# Mutating a minibinder against a Moraxella DNA methylase domain

A lysine on one of the target's strands stood out at this site: a binder strand paired with its backbone while binder aspartates met its charge. The target was a Moraxella protein containing an adenine-specific DNA methylase domain, and the binder was 65 residues long. All structures and binding effects described here were computed rather than measured.

Target sequence: MYNFIKTLTDSKDKTELKTKEFAEVTTPLWLVQKQLDLIPPDERLNLNSKVLDPCTGDGRYLMMYLMNRLTVIKCPNDLYQAISTLHGIELQAVNVARARHNLYLCTKFIAQSKGLAVDFDKVKKILAKNIHQGSFIKKDKK

Starting binder, the initial lead: MPPVRVKYIVPAAFPETDEELVRAAVEYFRRIPGDPDADPRRPYRFNIIRRGGSLEPPPVYDVRN

Backbone model:
């Protein structure tokens, strides 16, 4: 699980687009997991809990959250429910595409690990609806 | 009515207050077409997780209608 996400979050292709203007400081995956561990399991693993990341980036918080739920995903509908609760907003179109793709690959990993017959067209539609380009937070607060 | 439960990943250095951030998130979820959780009478419960790796317990914010 962790090593799979690590292969997706190694940002070699992403950093080529951003290296001049941003020394992008990203939360390492082990620390993301430690932050999620602060949420009680009955709350963290609940398939009805929603997640909102208005600065999604490569999707690492959403991916780690999805993978924490692996133990409670027992059928395809559980997987659709789990991804339907994930919401990401990102300013840069390249990061939207990357986050959608990364989450899609996580769903394939889960489906293979659990032996689930998943409709991946449905997965793509959920991700396209919930992971989208936009500005959520005002830039100038007065 | 049970609350809509949200885990809210926020940047470490937002200019907005926690209250302003939470209200924006409520409006985001309430505008989702066809979502049964978009009912304007539903209360919300947020756990706020700050990007940048803070290990302080995530604060809880309850929003009533």
């Amino acid at each position: 699980m962790y090593n799979f996400i690590k292969t997706l979050t190694d940002s070699k292709d992403k950093t080529e687009l951003k290296t001049k203007e941003f020394a992008e400081v990203t939360t390492p995956l082990w620390l993301v997991q430690k932050q999620l561990d602060l949420i009680p399991p009955d709350e963290r693993l609940n398939l009805n809990s929603k997640v909102l990341d208005p600065c999604t980036g490569d999707g690492r918080y959403l991916m780690m959250y999805l993978m924490n739920r692996l133990t409670v995903i027992k059928c395809p509908n559980d997987l659709y429910q789990a991804i339907s609760t994930l919401h990401g907003i990102e300013l840069q179109a390249v990061n939207v595409a990357r986050a959608r793709h990364n989450l899609y690959l996580c769903t394939k990993f889960i489906a293979q690990s659990k032996g689930l017959a998943v409709d991946f067209d449905k997965v793509k539609k959920i991700l396209a609806k919930n992971i989208h380009q936009g500005s959520f937070i005002k830039k100038d607060k007065k | 009515m049970p609350p809509v439960r949200v885990k809210y990943i926020v940047p470490a250095a937002f200019p907005e207050t926690d209250e302003e951030l939470v209200r924006a998130a409520v409006e985001y979820f309430r505008r989702i077409p066809g979502d049964p959780d978009a009912d304007p009478r539903r209360p919300y419960r947020f756990n706020i997780i700050r990007r940048g790796g803070s290990l302080e317990p995530p604060p809880v914010y309850d929003v009533r209608n």

## 1. Phe14Val and Arg50His

Phe14Val in a loop and Arg50His in the second strand ranked far lower than the starting design. Phe14 had rested against target Cys55 and Ile137, and the Arg50 backbone had hydrogen-bonded to target Gln35. The mutant could not be placed reliably, leaving the cause unclear.

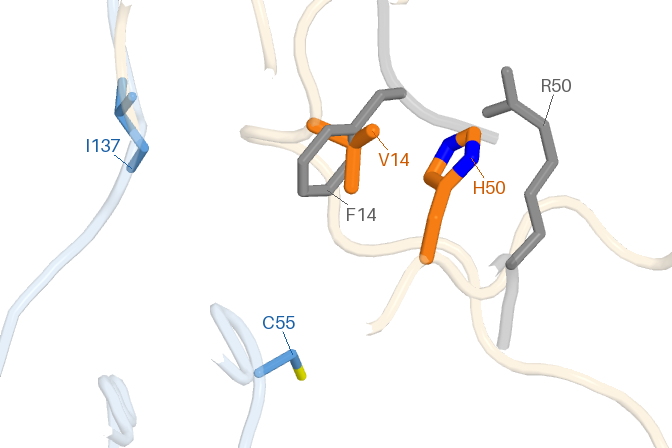
Phe14Val and Arg50His, with old side chains gray, new ones orange, and target Cys55 and Ile137 blue. The close-ups each come from a single predicted structure, whose polar contacts are dashed; a bond that most other predictions lack is treated as absent in the text.

## 2. Glu16Leu and Glu20Gln

With Glu16Leu in a loop and Glu20Gln in the helix, predicted binding was essentially unchanged. Leucine touched target Ile137 as glutamate had, and position 20 still made no lasting contact, suggesting that neither charge mattered much. The mutations were not kept.

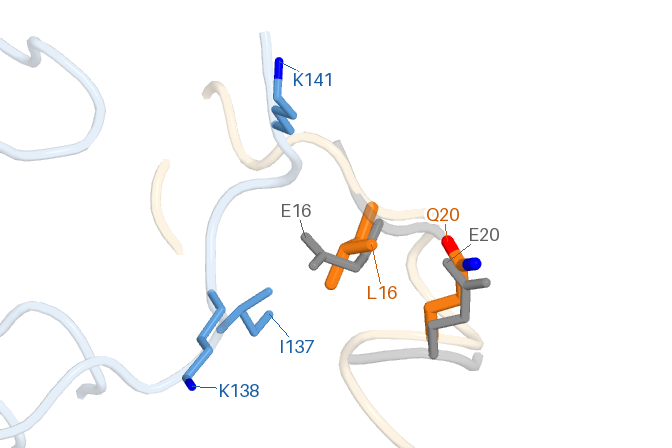
Glu16Leu and Glu20Gln with target Ile137, Lys138 and Lys141.

## 3. Gly52Tyr and Gly53Ser

The loop mutations Gly52Tyr and Gly53Ser were predicted to be severely damaging. The Gly52 backbone had hydrogen-bonded to target Thr27, while Gly53 grazed target Leu31 and Gln35. No dependable binding arrangement emerged, perhaps because this loop needed glycine's small size or backbone freedom.

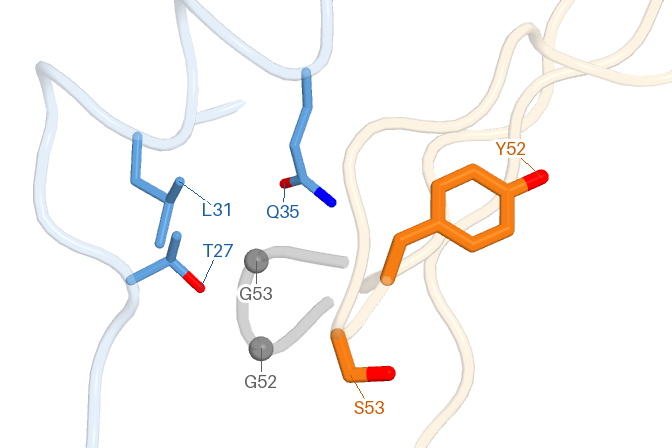
Gly52Tyr and Gly53Ser overlaid on the earlier pose, with target Thr27, Leu31 and Gln35.

## 4. Tyr28Asn and Asp37Val

Tyr28Asn in the helix and Asp37Val in a loop came out far behind in the prediction. Tyr28 had lain against target Leu52, His87, Ile89 and Phe136, hydrogen-bonding to His87 and His132; the smaller asparagine reached only Phe136. Valine gave up the salt bridge to target Lys50. Either loss could have mattered.

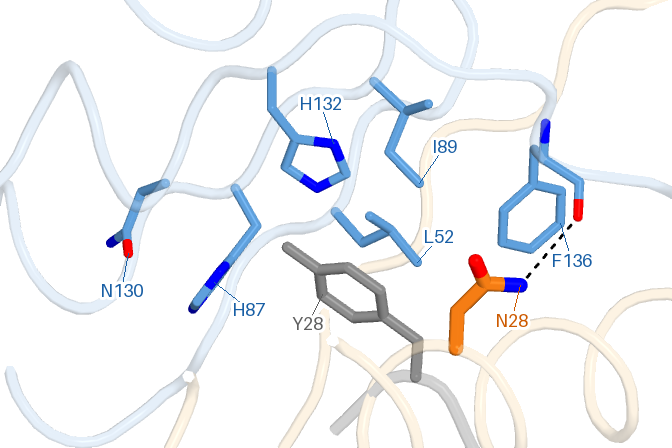
Tyr28Asn with target Leu52, His87, Ile89, His132 and Phe136.

## 5. Lys7Tyr and Ile9Val

Lys7Tyr and Ile9Val, both in the first strand, reduced predicted binding. Tyrosine preserved the backbone pairing with target Lys50 and Leu52, but lost contact with target Val51 and replaced a salt bridge to Glu43 with a hydrogen bond. Val9 retained isoleucine's contacts, so the bulky ring may have been the poorer fit.

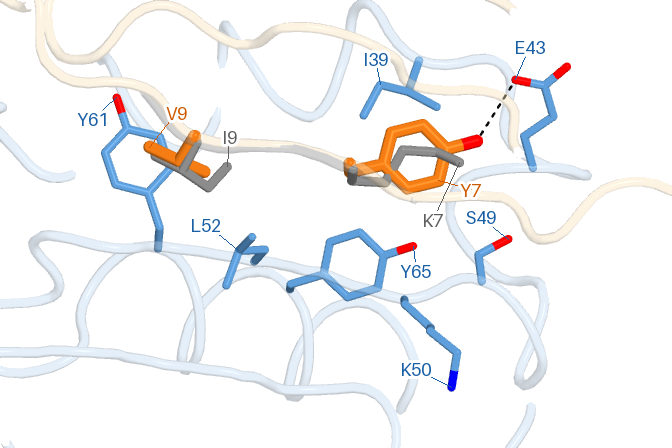
Lys7Tyr and Ile9Val with target Glu43, Lys50, Leu52, Tyr61 and Tyr65.

## 6. Pro15Ala and Ile49Tyr

The mutant carrying Pro15Ala and Ile49Tyr ranked much lower. On the second strand, Tyr49 kept target Ile39 but traded Gln35 for Leu38, which binder Pro58 stopped touching. The ring may have crowded this helical surface, although loop position 15, without steady target contact, could have contributed indirectly.

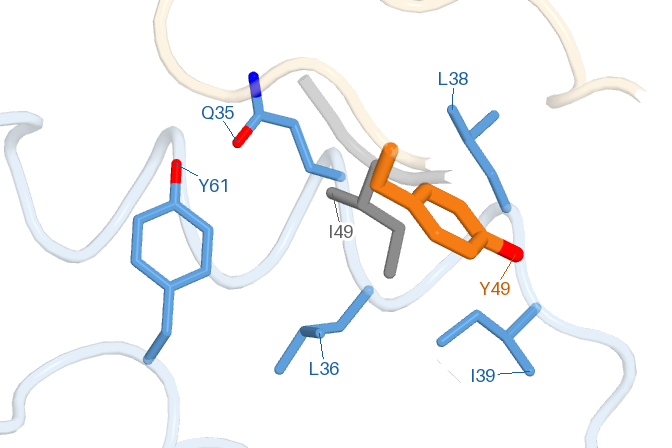
Ile49Tyr with target Gln35, Leu38 and Ile39.

## 7. Pro11Asn and Phe29Tyr

Predicted binding was sharply reduced by Pro11Asn in a loop and Phe29Tyr in the helix. Asn11 gained hydrogen bonds to target Asp53 and the Cys55 backbone, while Tyr29 lost target Leu52. Backbone pairing with target Lys50 disappeared at binder Arg5 and appeared at Tyr8, suggesting an unfavorable strand shift.

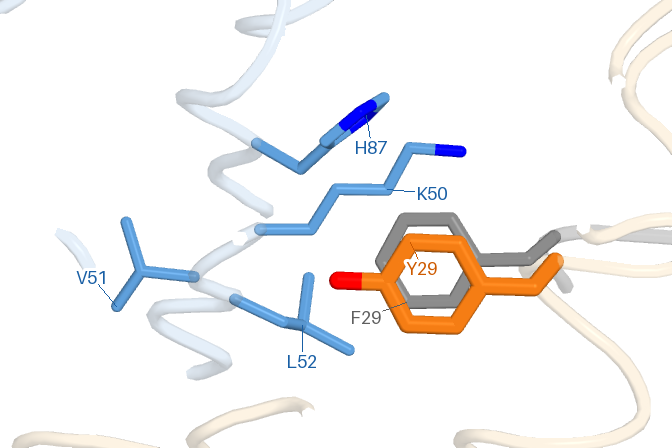
Phe29Tyr with target Lys50, Leu52 and His87.

## 8. Ala25Ile and Asp37Glu

Ala25Ile in the helix, combined with Asp37Glu, fell far behind in the prediction. Glu37 preserved the salt bridge to target Lys50, and Ile25 only brushed target Phe136. Binder Val6 and Leu21 lost their packing, but the contacts did not clearly explain so large a drop.

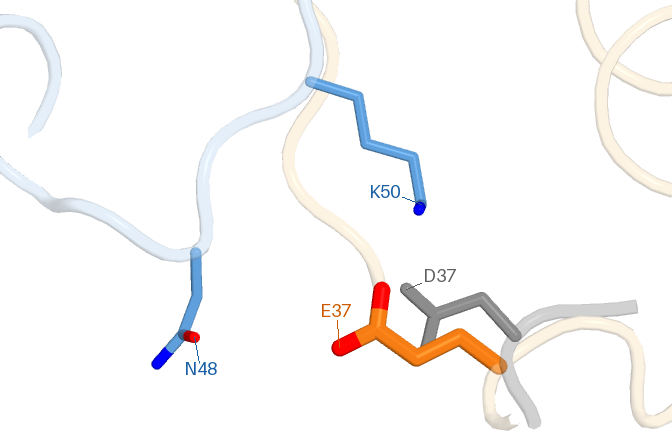
Asp37Glu with target Asn48 and Lys50.

## 9. Arg51Phe and Gly53Leu

The loop pair Arg51Phe and Gly53Leu ranked far below the current lead. Arg51 had formed a salt bridge with target Asp53, hydrogen-bonded to the Cys55 backbone and leaned on Tyr61. Phenylalanine's ring offered no equivalent polar groups, but the mutant's position was uncertain and neither mutation could be singled out.

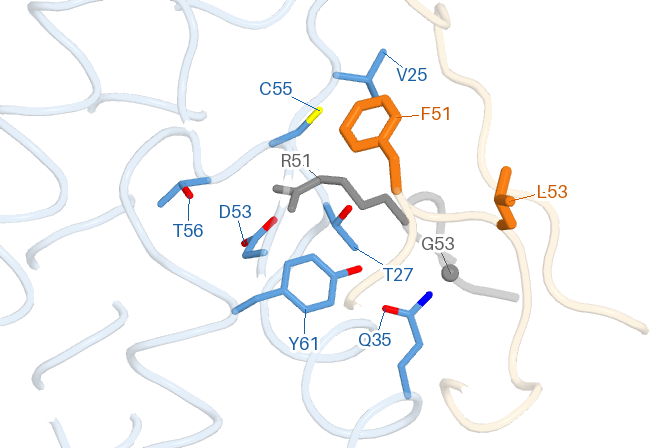
Arg51Phe and Gly53Leu with target Gln35, Asp53, Cys55 and Tyr61.

## 10. Leu21Lys and Ala25Thr

In the helix, Leu21Lys and Ala25Thr were predicted to be damaging. Thr25 settled against target Leu52, whereas Lys21 left target Ile137 and merely skimmed Phe136. Mutant 2 had tolerated losing that Ile137 contact, so added polarity beside a hydrophobic patch seemed a likelier cause.

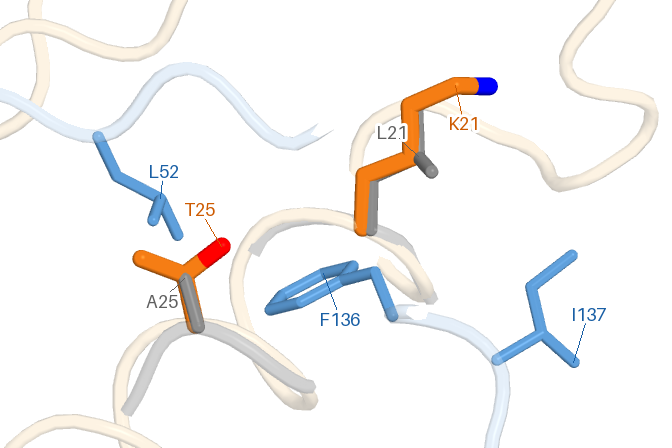
Leu21Lys and Ala25Thr with target Leu52, Phe136 and Ile137.

## 11. Pro15Gln and Phe29Trp

Pro15Gln with Phe29Trp ranked lower. Tryptophan stayed against target Lys50 and His87 but lost Leu52, and Gln15 made no persistent contact. The larger ring may have fitted poorly, or removing proline may have loosened the loop.

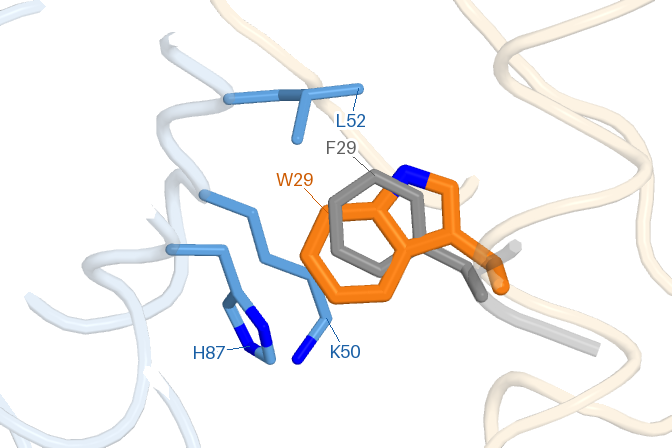
Phe29Trp with target Lys50, Leu52 and His87.

## 12. Arg50Gln and Gly53Ile

Arg50Gln and Gly53Ile greatly reduced predicted binding. Both original residues had sat by target Gln35, and the mutant gave no trustworthy complex. A branched side chain at position 53 may have strained the binder's loop.

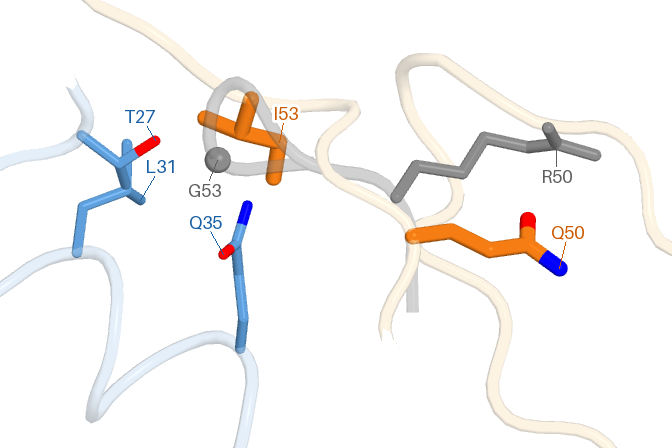
Arg50Gln and Gly53Ile with target Thr27, Leu31 and Gln35.

## 13. Arg50Tyr and Gly53Ala

Arg50Tyr with Gly53Ala came out far behind in the prediction. The placement was too uncertain to show whether the backbone bond to target Gln35 survived. Even alanine may have been too much at binder position 53, though that glycine was never changed alone.

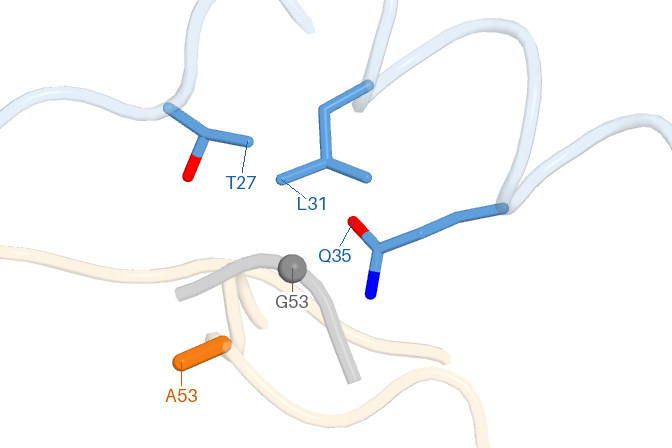
Gly53Ala overlaid on the earlier pose, with target Thr27, Leu31 and Gln35.

## 14. Lys7Glu and Asn47Gln

Lys7Glu in the first strand and Asn47Gln in the second improved predicted binding, and this mutant became the current lead. Glu7 kept the strand pairing and the contact with target Val51, and hydrogen-bonded to target Tyr65, although it now faced the like charge of Glu43. The longer Gln47 reached target Ile39 and hydrogen-bonded to Glu43, while binder Ile49 gained target Tyr61. Together these gains apparently outweighed the lost salt bridge.

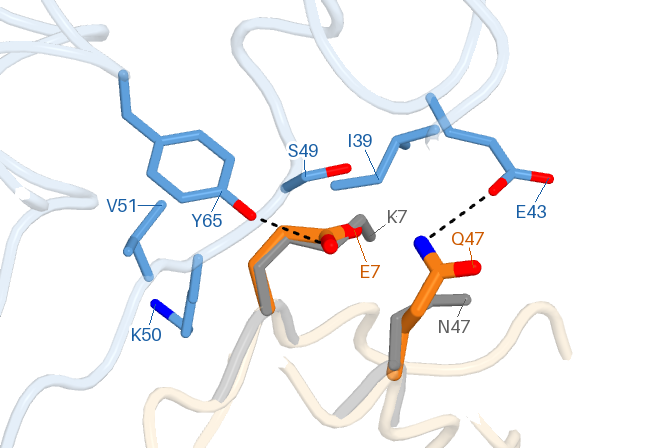
Lys7Glu and Asn47Gln with target Ile39, Glu43, Val51 and Tyr65.

## 15. Tyr28Glu and Ile49Leu

Added to the new lead, Tyr28Glu and Ile49Leu ranked lower. Glu28 touched only target Ile89, losing the histidine hydrogen bonds, and Leu49 no longer reached target Tyr61. As in mutant 4, a polar side chain seemed a poor substitute for the aromatic ring.

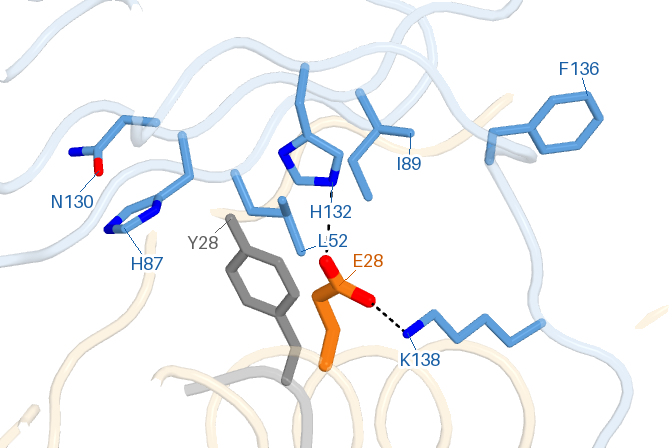
Tyr28Glu with target Leu52, His87, Ile89, His132 and Phe136.

## 16. Ala24Leu and Phe29Leu

The helix mutations Ala24Leu and Phe29Leu were predicted to be advantageous, and both joined the current lead. Leu24 offered target Phe136 a larger hydrophobic side chain, while Leu29 only grazed target Lys50 and Leu52. Binder Tyr28 lost its hydrogen bond to target His87 but packed against His132, and the binder's Pro33 backbone bonded to target Lys129. Redistributing bulk may have seated the helix better.

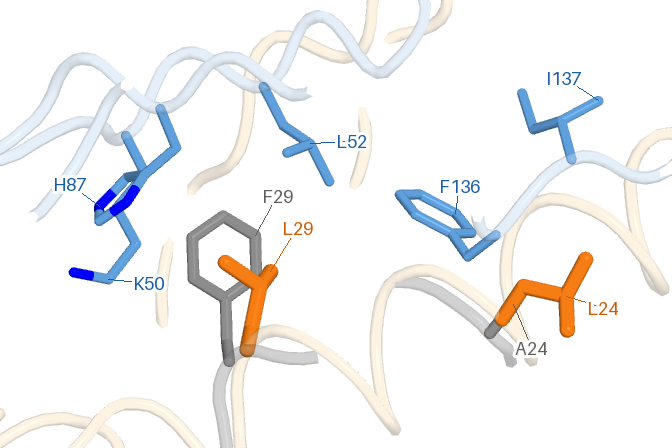
Ala24Leu and Phe29Leu with target Lys50, Leu52, His87 and Phe136.

## What the target wanted from a binder

Mutant 16 was the best design overall, carrying Lys7Glu, Ala24Leu, Phe29Leu and Asn47Gln. It ranked higher than the start, with a confidently predicted interface.

Final binder: MPPVRVEYIVPAAFPETDEELVRLAVEYLRRIPGDPDADPRRPYRFQIIRRGGSLEPPPVYDVRN

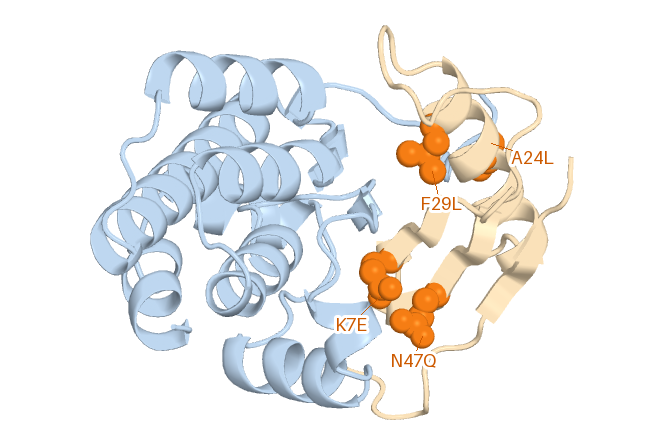
The final complex, with the target pale blue, the binder pale orange and the mutated side chains as orange spheres.

The predictions favored a first strand paired with target Lys50 and Leu52 through binder positions 5, 7 and 9, with binder Asp35 and Asp37 meeting the lysine's charge. In the binder's helix, they favored tyrosine at 28 and nonpolar residues facing target Phe136. The leucines at 24 and 29 were supported only as a pair, as were Glu7 and Gln47, and Gln47's contacts did not persist in the final model.

Farther along the binder, the preferred designs kept isoleucine at 49, arginines at 50 and 51, the latter meeting target Asp53, and glycines at 52 and 53. Although every mutation came with a partner, the predictions argued against replacing those glycines, introducing larger rings at 7, 29 or 49, or putting polar, nonaromatic side chains at 21, 25 or 28.